# Antibody variants against the ribosomal processing protease Prp

The target is the ribosomal processing cysteine protease Prp from Eubacteriales.

Target sequence: MITVNIFMSEDDKVIGLEVTGHADYSEFGSDIVCSAVSALTQTALLGLINVAKLDIKYCIDKGLLRFSIPHIEDRDVSLKASAIVDTMVMGLENISKNYSPYIRIVVKREV

Starting antibody Fv, numbered sequentially along each chain: VH: QVQLVQSGAEVKKPGASVKVSCKAFGYTFTIFVIHWVRQAPGQGLEWVGWISALDGETNYAQKFQGRVTMTRDTSISTAYMELSRLRSDDTAVYYCARSYLAFTGFDIWGQGTMVTVSS VL: DIQMTQSPSSVSASVGDRVTIACRASESVYYRLNWYQQRPGKAPQLLIYAAEELESGVPSRFSGSGSGTDFTLTINSLQPEDFATYYCQQNNNYTSTFGGGTKLEIK

This is the structural model for those sequences.
């Protein structure tokens, strides 16, 4: 089971992501989900760093990806970051649609 | 503040249609899903369907297929539910509610719209 | 459609009691199970989402547990404002089904 925690601010902006857990390493279901989630979330991280030019704090380790999106004041940078993140979330939802036993997506609000 | 505000109560005759509106305030309308849920007097909650505010994709409960149409107008952050060929057992309070994804919790609800169907 | 069976349909309890409400799905809904509280004349309010996650602003005396087909809402140390109707809800296959509800009444 891979768990994706999406952190949202009180004004409904995505401010962070955490991916944890182990996919069962059976040949076709679990490995595909793990690879798909990793590719999608790390591509979003690269987009935030290199396309939106944000100073992103992140951690990548075995069974863990975490990153936090800083407060963004520049309107154009904010739009780029939102586009990247919203696309990532749409991709995660699509993976979950076809592989729901292998992925848990939870949306948490910061207080 | 984040809220959903619904249109006022309706009284209809059998065979008519009703269209209920749900206007969103305080959040980015297009990134959420709008659900419709009804509750007949003294009864439990019954899911009618959802609409994606982003692209207008809909999914209706089988019971309502062919009688319900959900639409939205992103320019005014408003979702609509139209129910046709009304019957007396369609008398209920109709709620709109939002969720981030179609499978997540409904965190904000409208105040409800009473629809009464009587001869 | 996935059937949701809620039990009991009503319960009488006193302030300070522990109350447990059960919800059973006709097939696995994995973790996609939510709990709502509805006070008379009011819209429902989300309490628990993703089976066990507490919604922001909801008191910690509420908790959810379970996965697959069997789920439980627990209220520890019942307060006067907790007398309401509670609904479970699944939304697994991009559709949704509510349980029949549990009315919690003051003893």
């Amino acid at each position: 089971m891979i768990t994706v925690n999406i952190f949202m601010s009180e004004d409904d902006k995505v401010i962070g992501l955490e991916v944890t857990g182990h996919a069962d390493y059976s040949e076709f279901g679990s490995d595909i989900v793990c690879s798909a989630v990793s590719a999608l979330t790390q591509t979003a991280l690269l987009g935030l760093i290199n396309v939106a030019k944000l100073d992103i704090k992140y951690c990548i380790d075995k069974g863990l990806l975490r990153f936090s999106i800083p407060h963004i004041e520049d309107r154009d940078v904010s739009l780029k970051a939102s586009a990247i993140v919203d696309t990532m979330v749409m991709g995660l939802e699509n993976i979950s649609k076809n592989y729901s036993p292998y992925i848990r997506i939870v949306v948490k609000r910061e207080v | 503040q984040v809220q959903l505000v619904q249109s006022g109560a309706e009284v209809k005759k059998p065979g008519a249609s009703v269209k209920v509106s749900c206007k969103a305030f305080g959040y980015t309308f297009t990134i959420f899903v709008i659900h419709w849920v009804r509750q007949a007097p003294g009864q439990g909650l019954e899911w009618v369907g959802w609409i994606s505010a982003l692209d207008g994709e809909t999914n209706y409960a089988q019971k309502f297929q062919g009688r319900v149409t959900m639409t939205r107008d992103t320019s005014i952050s408003t979702a609509y539910m139209e129910l046709s060929r009304l019957r007396s057992d369609d008398t209920a309070v109709y709620y709109c509610a939002r969720s981030y994804l179609a499978f997540t919790g409904f965190d904000i609800w409208g105040q409800g719209t009473m629809v009464t169907v009587s001869s | 459609d996935i059937q949701m069976t809620q039990s009991p349909s009503s319960v009488s309890a006193s302030v300070g009691d522990r109350v447990t409400i059960a919800c059973r799905a006709s097939e696995s809904v994995y973790y996609r199970l939510n709990w709502y509280q509805q006070r008379p004349g009011k819209a429902p309010q989300l309490l628990i989402y993703a089976a066990e996650e507490l919604e922001s602003g909801v008191p910690s005396r509420f908790s959810g547990s379970g996965s697959g087909t069997d789920f439980t809402l627990t209220i520890n140390s019942l307060q006067p404002e907790d007398f309401a109707t509670y609904y479970c809800q699944q939304n697994n296959n991009y559709t949704s089904t509510f349980g029949g509800g549990t009315k919690l009444e003051i003893k």

All the structures here are predicted, and every change in binding is computed from them rather than measured.

## 1. VH Leu101 to Asp and VH Ala102 to Val

This design edits two neighbours in CDR-H3. VH Leu101, which rests against target Glu93, becomes Asp, and VH Ala102, which only grazes that glutamate, becomes Val. With both edits, predicted binding comes out far weaker than for the starting design.

The antibody cannot be placed reliably on the target, so there are no new contacts to read. A plausible cause is repulsion between the new carboxylate and target Glu93, though this design alone cannot separate the edits. Neither is kept.

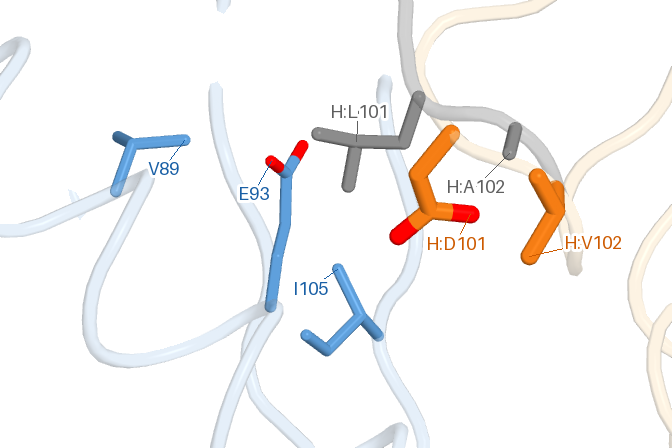
VH Leu101 to Asp and VH Ala102 to Val, with old side chains in gray, new ones in orange, and target Val89, Glu93 and Ile105 in blue. Each close-up shows one of several predicted models, with close polar atoms joined by dashes; the discussion ignores those that don't recur across predictions.

## 2. VH Ala102 to Val

VH Ala102, with its glancing contact to target Glu93, now becomes Val on its own. For this variant, the predicted strength of binding holds about steady.

Valine makes no more of the glutamate than alanine does, and it is not kept. Since it is tolerated, the damage in design 1 probably comes from VH Asp101, alone or in combination with the valine.

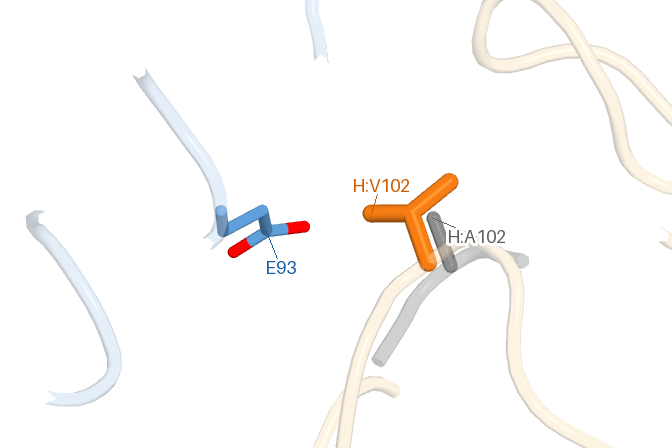
VH Ala102 to Val, beside target Glu93.

## 3. VL Tyr31 to Gln

In CDR-L1, VL Tyr31 lies against target Arg104 and Ile105 and hydrogen-bonds to the Ile105 backbone. Versus the starting design, the Gln variant is predicted to be a much weaker binder.

No dependable bound arrangement emerges. Glutamine can form hydrogen bonds, but presumably lacks the reach and flat surface that tyrosine brings to this target strand. The tyrosine stays.

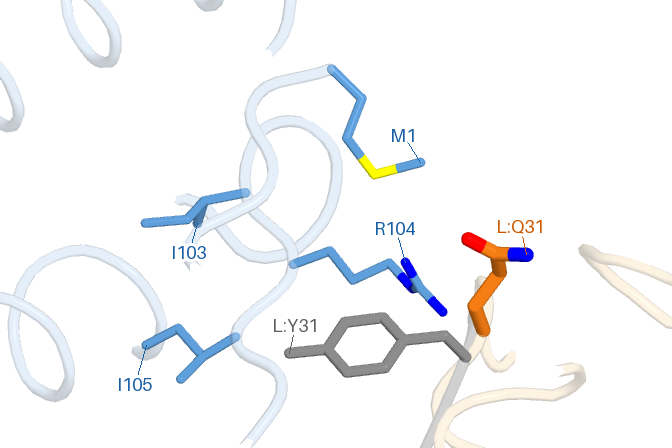
VL Tyr31 to Gln, with target Ile103, Arg104 and Ile105.

## 4. VH Arg98 to Asn

VH Arg98, at the base of CDR-H3, forms a salt bridge with target Asp12 while sitting near the positive charge of target Arg109. Carrying Asn here, the antibody is expected to bind more weakly than the starting design.

The short, neutral asparagine makes no lasting contact with the target. Losing the salt bridge apparently costs more than any relief of repulsion returns, and the edit is dropped.

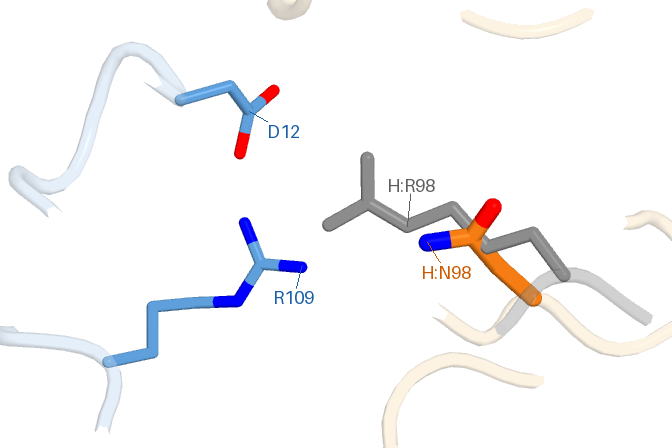
VH Arg98 to Asn, with target Asp12 and Arg109.

## 5. VH Asp107 to Glu

At the other end of CDR-H3, VH Asp107 forms a salt bridge with target Arg109. Lengthening it to Glu makes essentially no difference to predicted binding.

The salt bridge survives, and the carboxylate now also lies near target Asp12, a like charge. Either acid seems able to reach the arginine, so the extra length adds little. Asp stays.

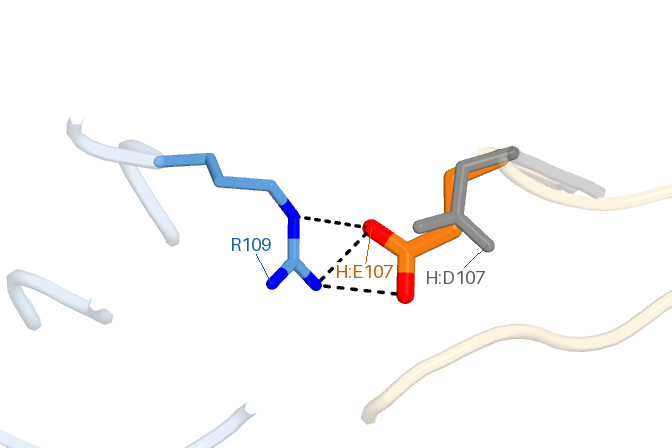
VH Asp107 to Glu, beside target Arg109.

## 6. VL Tyr94 to Ala

VL Tyr94 in CDR-L3 leans on Glu93 and Lys97 of the target helix and hydrogen-bonds to the Glu93 backbone. With Ala in its place, computed binding comes out weaker than for the starting design.

Alanine has no consistent contact with the target, and elsewhere VL Ala50 slips off target Val106. A methyl group is probably too small to span the gap to the helix. The edit is discarded.

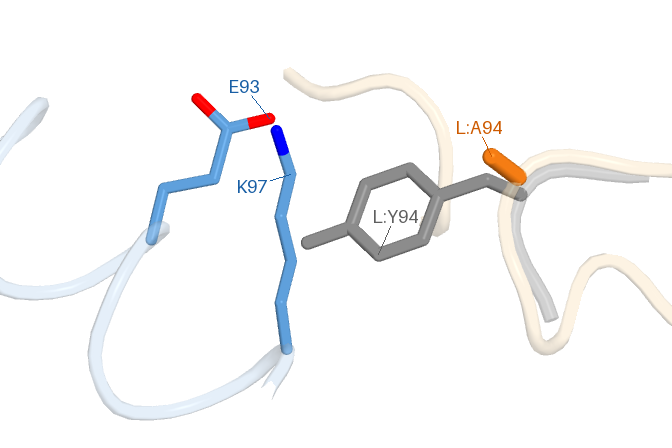
VL Tyr94 to Ala, with target Glu93 and Lys97.

## 7. VH Phe103 to Arg

The ring of VH Phe103 in CDR-H3 sits against target Glu93 and Ile105. For the Arg variant, the modelled strength of binding stays about the same.

The chemistry, however, is quite different. Arginine forms a salt bridge with target Glu93 and hydrogen bonds with target Ser96 and Ser100, while VL Tyr94 gains a hydrogen bond to the same glutamate. These polar contacts seem to roughly repay the lost ring packing. Phe is retained.

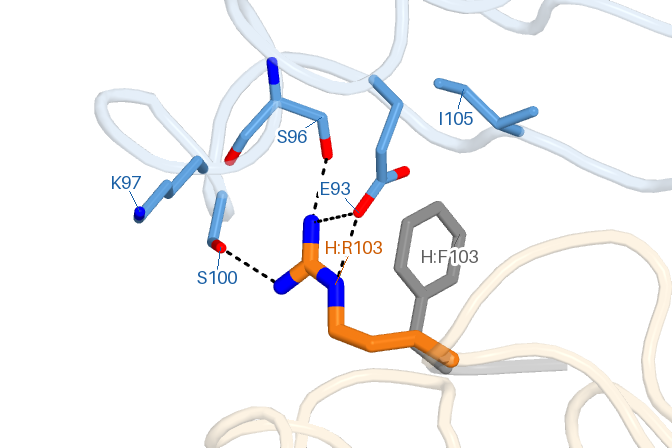
VH Phe103 to Arg, with target Glu93, Ser96, Lys97, Ser100 and Ile105.

## 8. VH Thr104 to Arg

VH Thr104, next along CDR-H3, just brushes target Val107. Versus the starting design, the Arg variant is predicted to be about as good a binder.

Arginine packs against target Val107, and VH Ile31 and Leu101 gain contacts on the target helix. But the new positive charge lands near target Arg109, which may cancel the benefit. The edit is not carried forward.

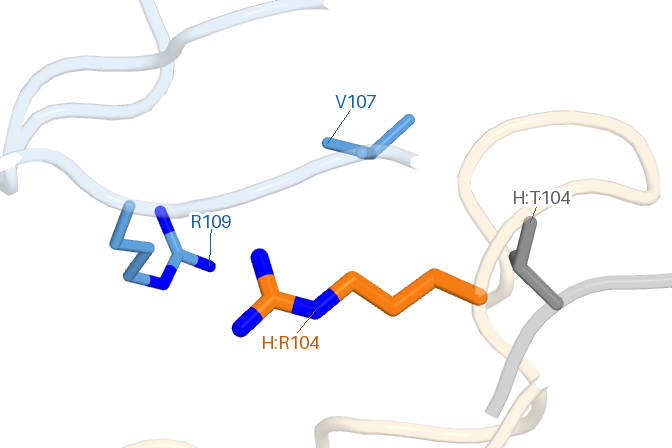
VH Thr104 to Arg, with target Val107 and Arg109.

## 9. VH Phe103 to Ala

This edit removes the VH Phe103 ring from its place against target Glu93 and Ile105. Carrying Ala, the antibody is predicted to be a weaker binder than the starting design.

Alanine scarcely reaches target Glu93. Nearby contacts reshuffle, with VL Tyr31 gaining a hydrogen bond to target Ser96 and VL Tyr49 and Ala50 losing their packing on target Val106. Taken with design 7, this suggests the position needs a side chain large enough to engage the target, whether aromatic or polar. Phe stays.

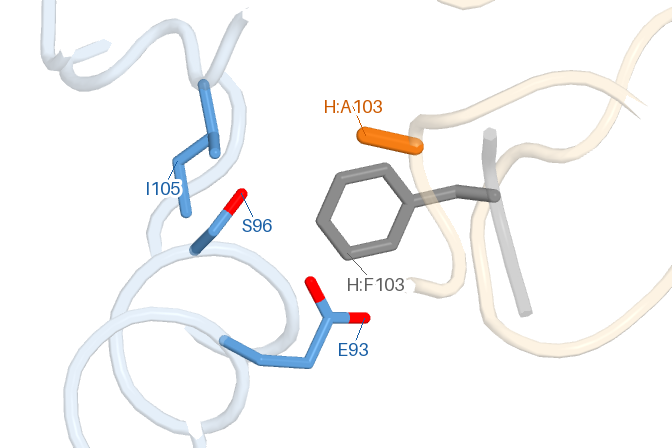
VH Phe103 to Ala, with target Glu93, Ser96 and Ile105.

## 10. VL Tyr30 to Leu

VL Tyr30 in CDR-L1 rests on target Pro101. Changing it to Leu makes predicted binding stronger.

Leucine touches both Ser100 and Pro101 of the target, although VL Tyr94 loses its packing on target Glu93. The compact, branched side chain may fit this helical turn more snugly than a flat ring does. This becomes the best design so far, and VL Leu30 is carried forward.

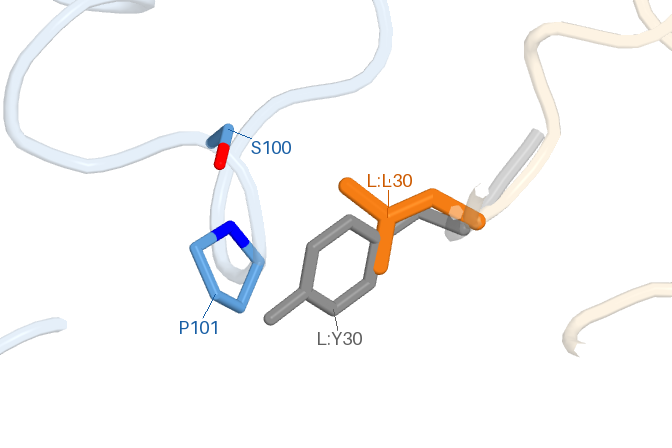
VL Tyr30 to Leu, with target Ser100 and Pro101.

## 11. VH Ile31 to Arg

In CDR-H1, VH Ile31 makes only faint contact with target Asp12 and Asp86. With Arg here, predicted binding comes out stronger than for the best design so far.

Arginine lies along target Asp86 and forms a salt bridge with it. The likely gain is that a hydrophobic residue beside an acidic patch gives way to a long, oppositely charged one. VH Arg31 joins VL Leu30 in the best design so far.

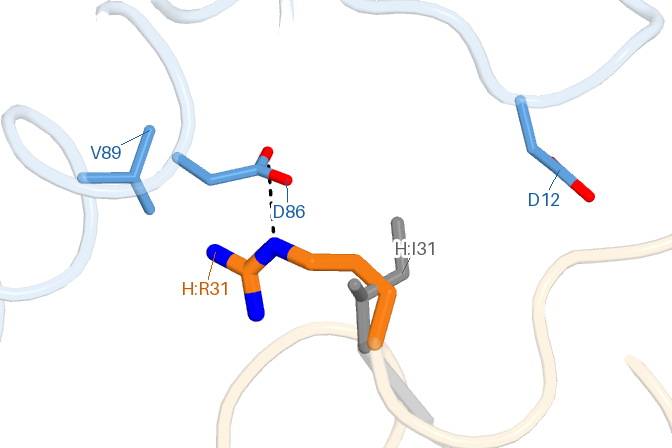
VH Ile31 to Arg, with target Asp12, Asp86 and Val89.

## 12. VH Asp107 to Tyr

In the current background, VH Asp107 pairs with target Arg109 but also sits near the negative charge of target Asp12. For the Tyr variant, the computed strength of binding is about unchanged.

Tyrosine packs against target Arg109, and VL Glu55 takes over as that arginine's salt-bridge partner. This compensation may be why the acid at VH 107 is replaceable. The edit is not kept.

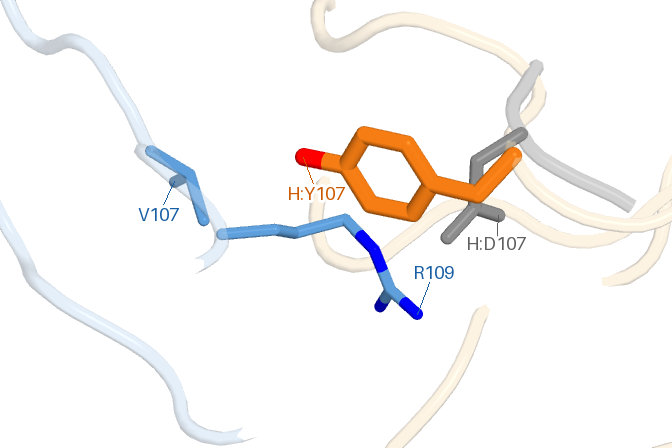
VH Asp107 to Tyr, with target Val107 and Arg109.

## 13. VH Arg98 to Trp and VL Leu30 to Ser

VH Arg98, the salt-bridge partner of target Asp12, becomes Trp, and VL Leu30, which touches target Ser100, becomes Ser. Versus the best design so far, this variant is predicted to be the weaker binder.

Tryptophan only skims target Asp12, and serine holds no steady contact. Gains elsewhere, VH Thr104 with target Val107 and VL Tyr94 with target Glu93, apparently do not make up for this. Designs 4 and 10 suggest that both positions matter, so the loss cannot be assigned to one edit. Both are dropped.

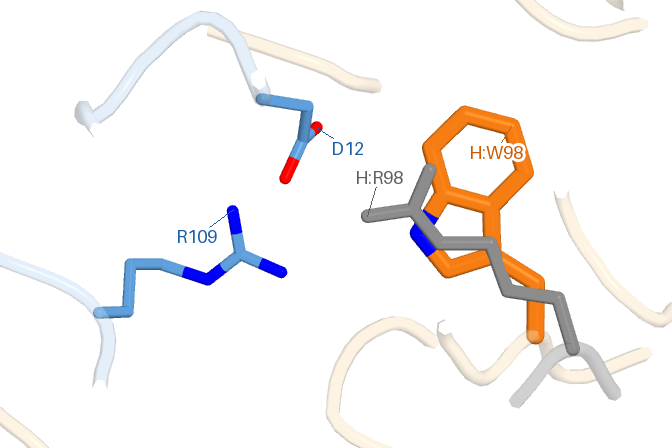
VH Arg98 to Trp, with target Asp12 and Arg109.

## 14. VH Ser52 to Arg and VH Ala102 to Arg

VH Ser52 in CDR-H2 has no regular contact with the target, and VH Ala102 only grazes target Glu93. Carrying Arg at both positions, the antibody is expected to bind more strongly than the best design so far.

VH Arg102 packs against target Glu93 and adds a salt bridge and a backbone hydrogen bond to it, whereas VH Arg52 finds no steady partner. VH Leu54 also picks up packing on target Met90, and VL Tyr94 a hydrogen bond to the target Glu93 backbone. The contacts point toward VH Arg102, but neither arginine is tested alone, so the credit belongs to the pair. Both are carried forward.

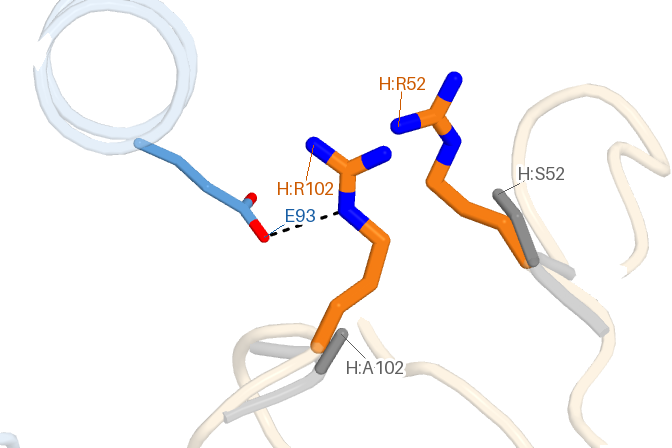
VH Ala102 to Arg and VH Ser52 to Arg, with target Glu93.

## 15. VL Tyr31 to Phe

VL Tyr31 still covers target Arg104 and Ile105 and hydrogen-bonds to the Ile105 backbone. Changing it to Phe, which removes only the hydroxyl, makes predicted binding weaker.

The ring stays on target Arg104 but loses both its hydrogen bond and its packing with target Ile105. VL Leu30 also comes off target Pro101, and VL Ala50 off target Val106. Together with design 3, this suggests that ring and hydroxyl work as a unit, the ring positioning the hydroxyl at the strand's backbone. Tyr is retained.

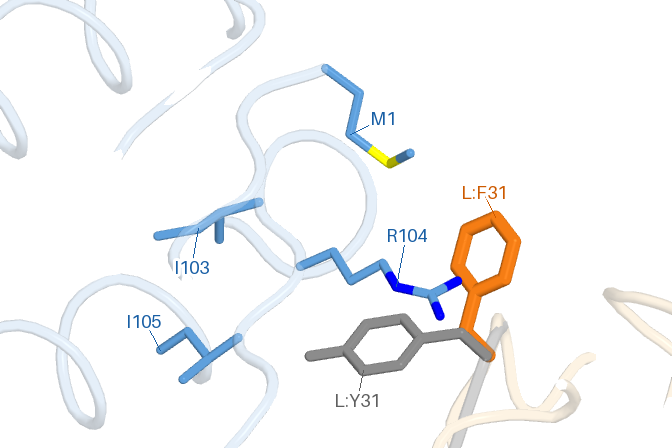
VL Tyr31 to Phe, with target Ile103, Arg104 and Ile105.

## 16. VH Val33 to Tyr

VH Val33 in CDR-H1 makes no sustained contact with the target. With Tyr here, modelled binding comes out about equal to the best design so far.

Tyrosine reaches target Glu93, packing against it and forming a hydrogen bond, while VL Tyr94 loses its bond to that residue's backbone. The glutamate is already well surrounded, so another partner may simply trade one interaction for another. Val stays.

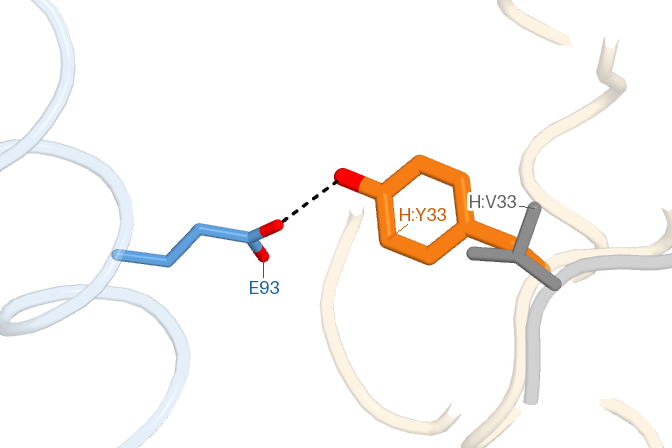
VH Val33 to Tyr, beside target Glu93.

## 17. VH Tyr100 to Trp

VH Tyr100 in CDR-H3 sits in a hydrophobic patch formed by target Met8, Val89 and Val107. For the Trp variant, the predicted strength of binding shrinks sharply.

Tryptophan keeps those neighbours and also touches target Ile6 and Val14, so the contacts do not explain the loss. The larger ring may crowd the space between helix and strands, but that is conjecture. The edit is discarded.

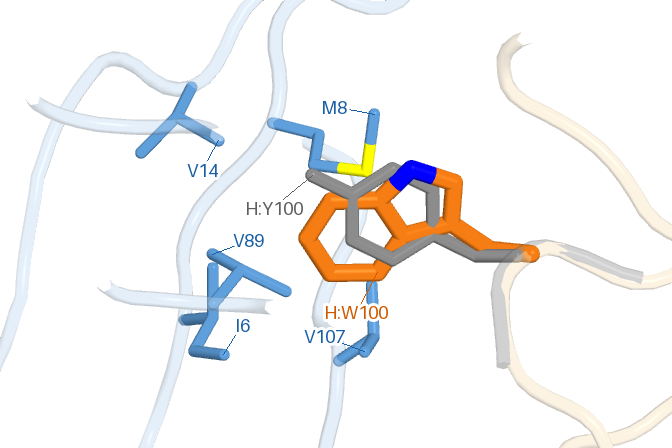
VH Tyr100 to Trp, with target Ile6, Met8, Val14, Val89 and Val107.

## 18. VH Ala53 to Pro

VH Ala53 in CDR-H2 stands clear of the target. Versus the best design so far, the Pro variant is predicted to be about as good a binder.

Proline does not engage the target either. VL Tyr49 and Glu53 gain contacts with target Val107 and Val106, respectively, to no evident benefit. The loop seems to tolerate the stiffer residue, but the edit is not kept.

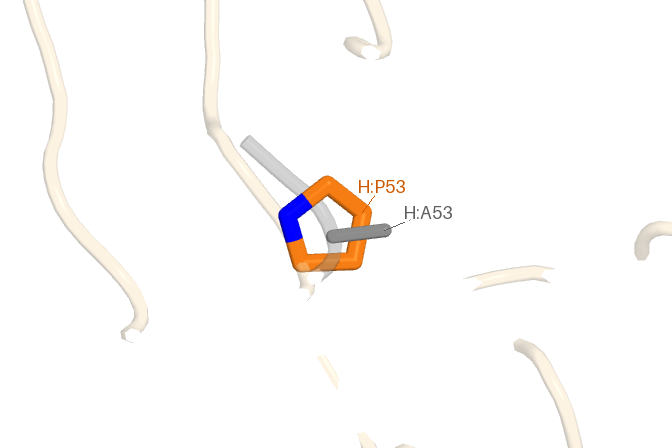
VH Ala53 to Pro, with no target residue near enough to be drawn.

## The final design

The best design overall is design 14, which combines VL Tyr30 to Leu with VH Ile31 to Arg, VH Ser52 to Arg and VH Ala102 to Arg. It is predicted to bind far more strongly than the starting design, and its interface is modelled with confidence.

Final sequence: VH: QVQLVQSGAEVKKPGASVKVSCKAFGYTFTRFVIHWVRQAPGQGLEWVGWIRALDGETNYAQKFQGRVTMTRDTSISTAYMELSRLRSDDTAVYYCARSYLRFTGFDIWGQGTMVTVSS VL: DIQMTQSPSSVSASVGDRVTIACRASESVLYRLNWYQQRPGKAPQLLIYAAEELESGVPSRFSGSGSGTDFTLTINSLQPEDFATYYCQQNNNYTSTFGGGTKLEIK

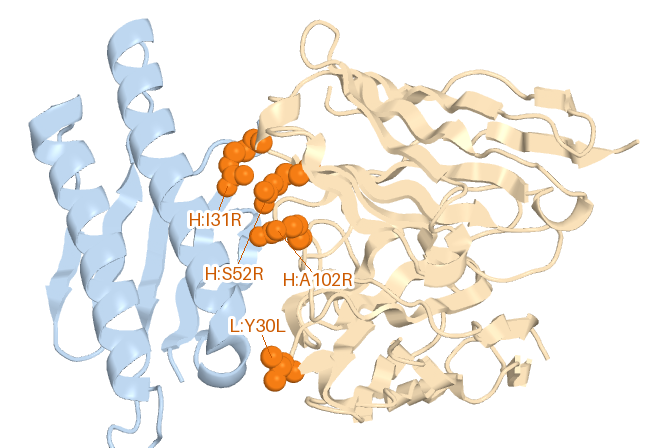
The whole final complex, with the target in pale blue, the antibody in pale orange and the side chains that differ from the start as orange spheres.

## What this target wants from a binder

The predictions favor long, positive side chains facing the target's acids: VH Arg31 at target Asp86, VH Arg98 at target Asp12, and VH Arg102 at target Glu93, the last tested only alongside VH Arg52. The target's basic strand is met by the opposite charge, with VL Glu52 at target Arg104, VL Glu53 at target Arg104 and Lys108, and VH Asp107 at target Arg109. Those VL acids are never edited, and VH 107 does about as well with Glu or Tyr.

They also favor tyrosine at VH 100 in the hydrophobic patch, at VL 31 against the backbone of target Ile105, and at VL 94 on the helix. VH 103 needs reach, which either Phe or Arg supplies, and Leu suits VL 30 better than Tyr.

The predictions argue against trimming VH Phe103 or VL Tyr94 to Ala, giving up the salt bridge to target Asp12, replacing VL Tyr31 even with Phe, or enlarging VH Tyr100 to Trp. An acid at VH 101, next to target Glu93, is probably best avoided too.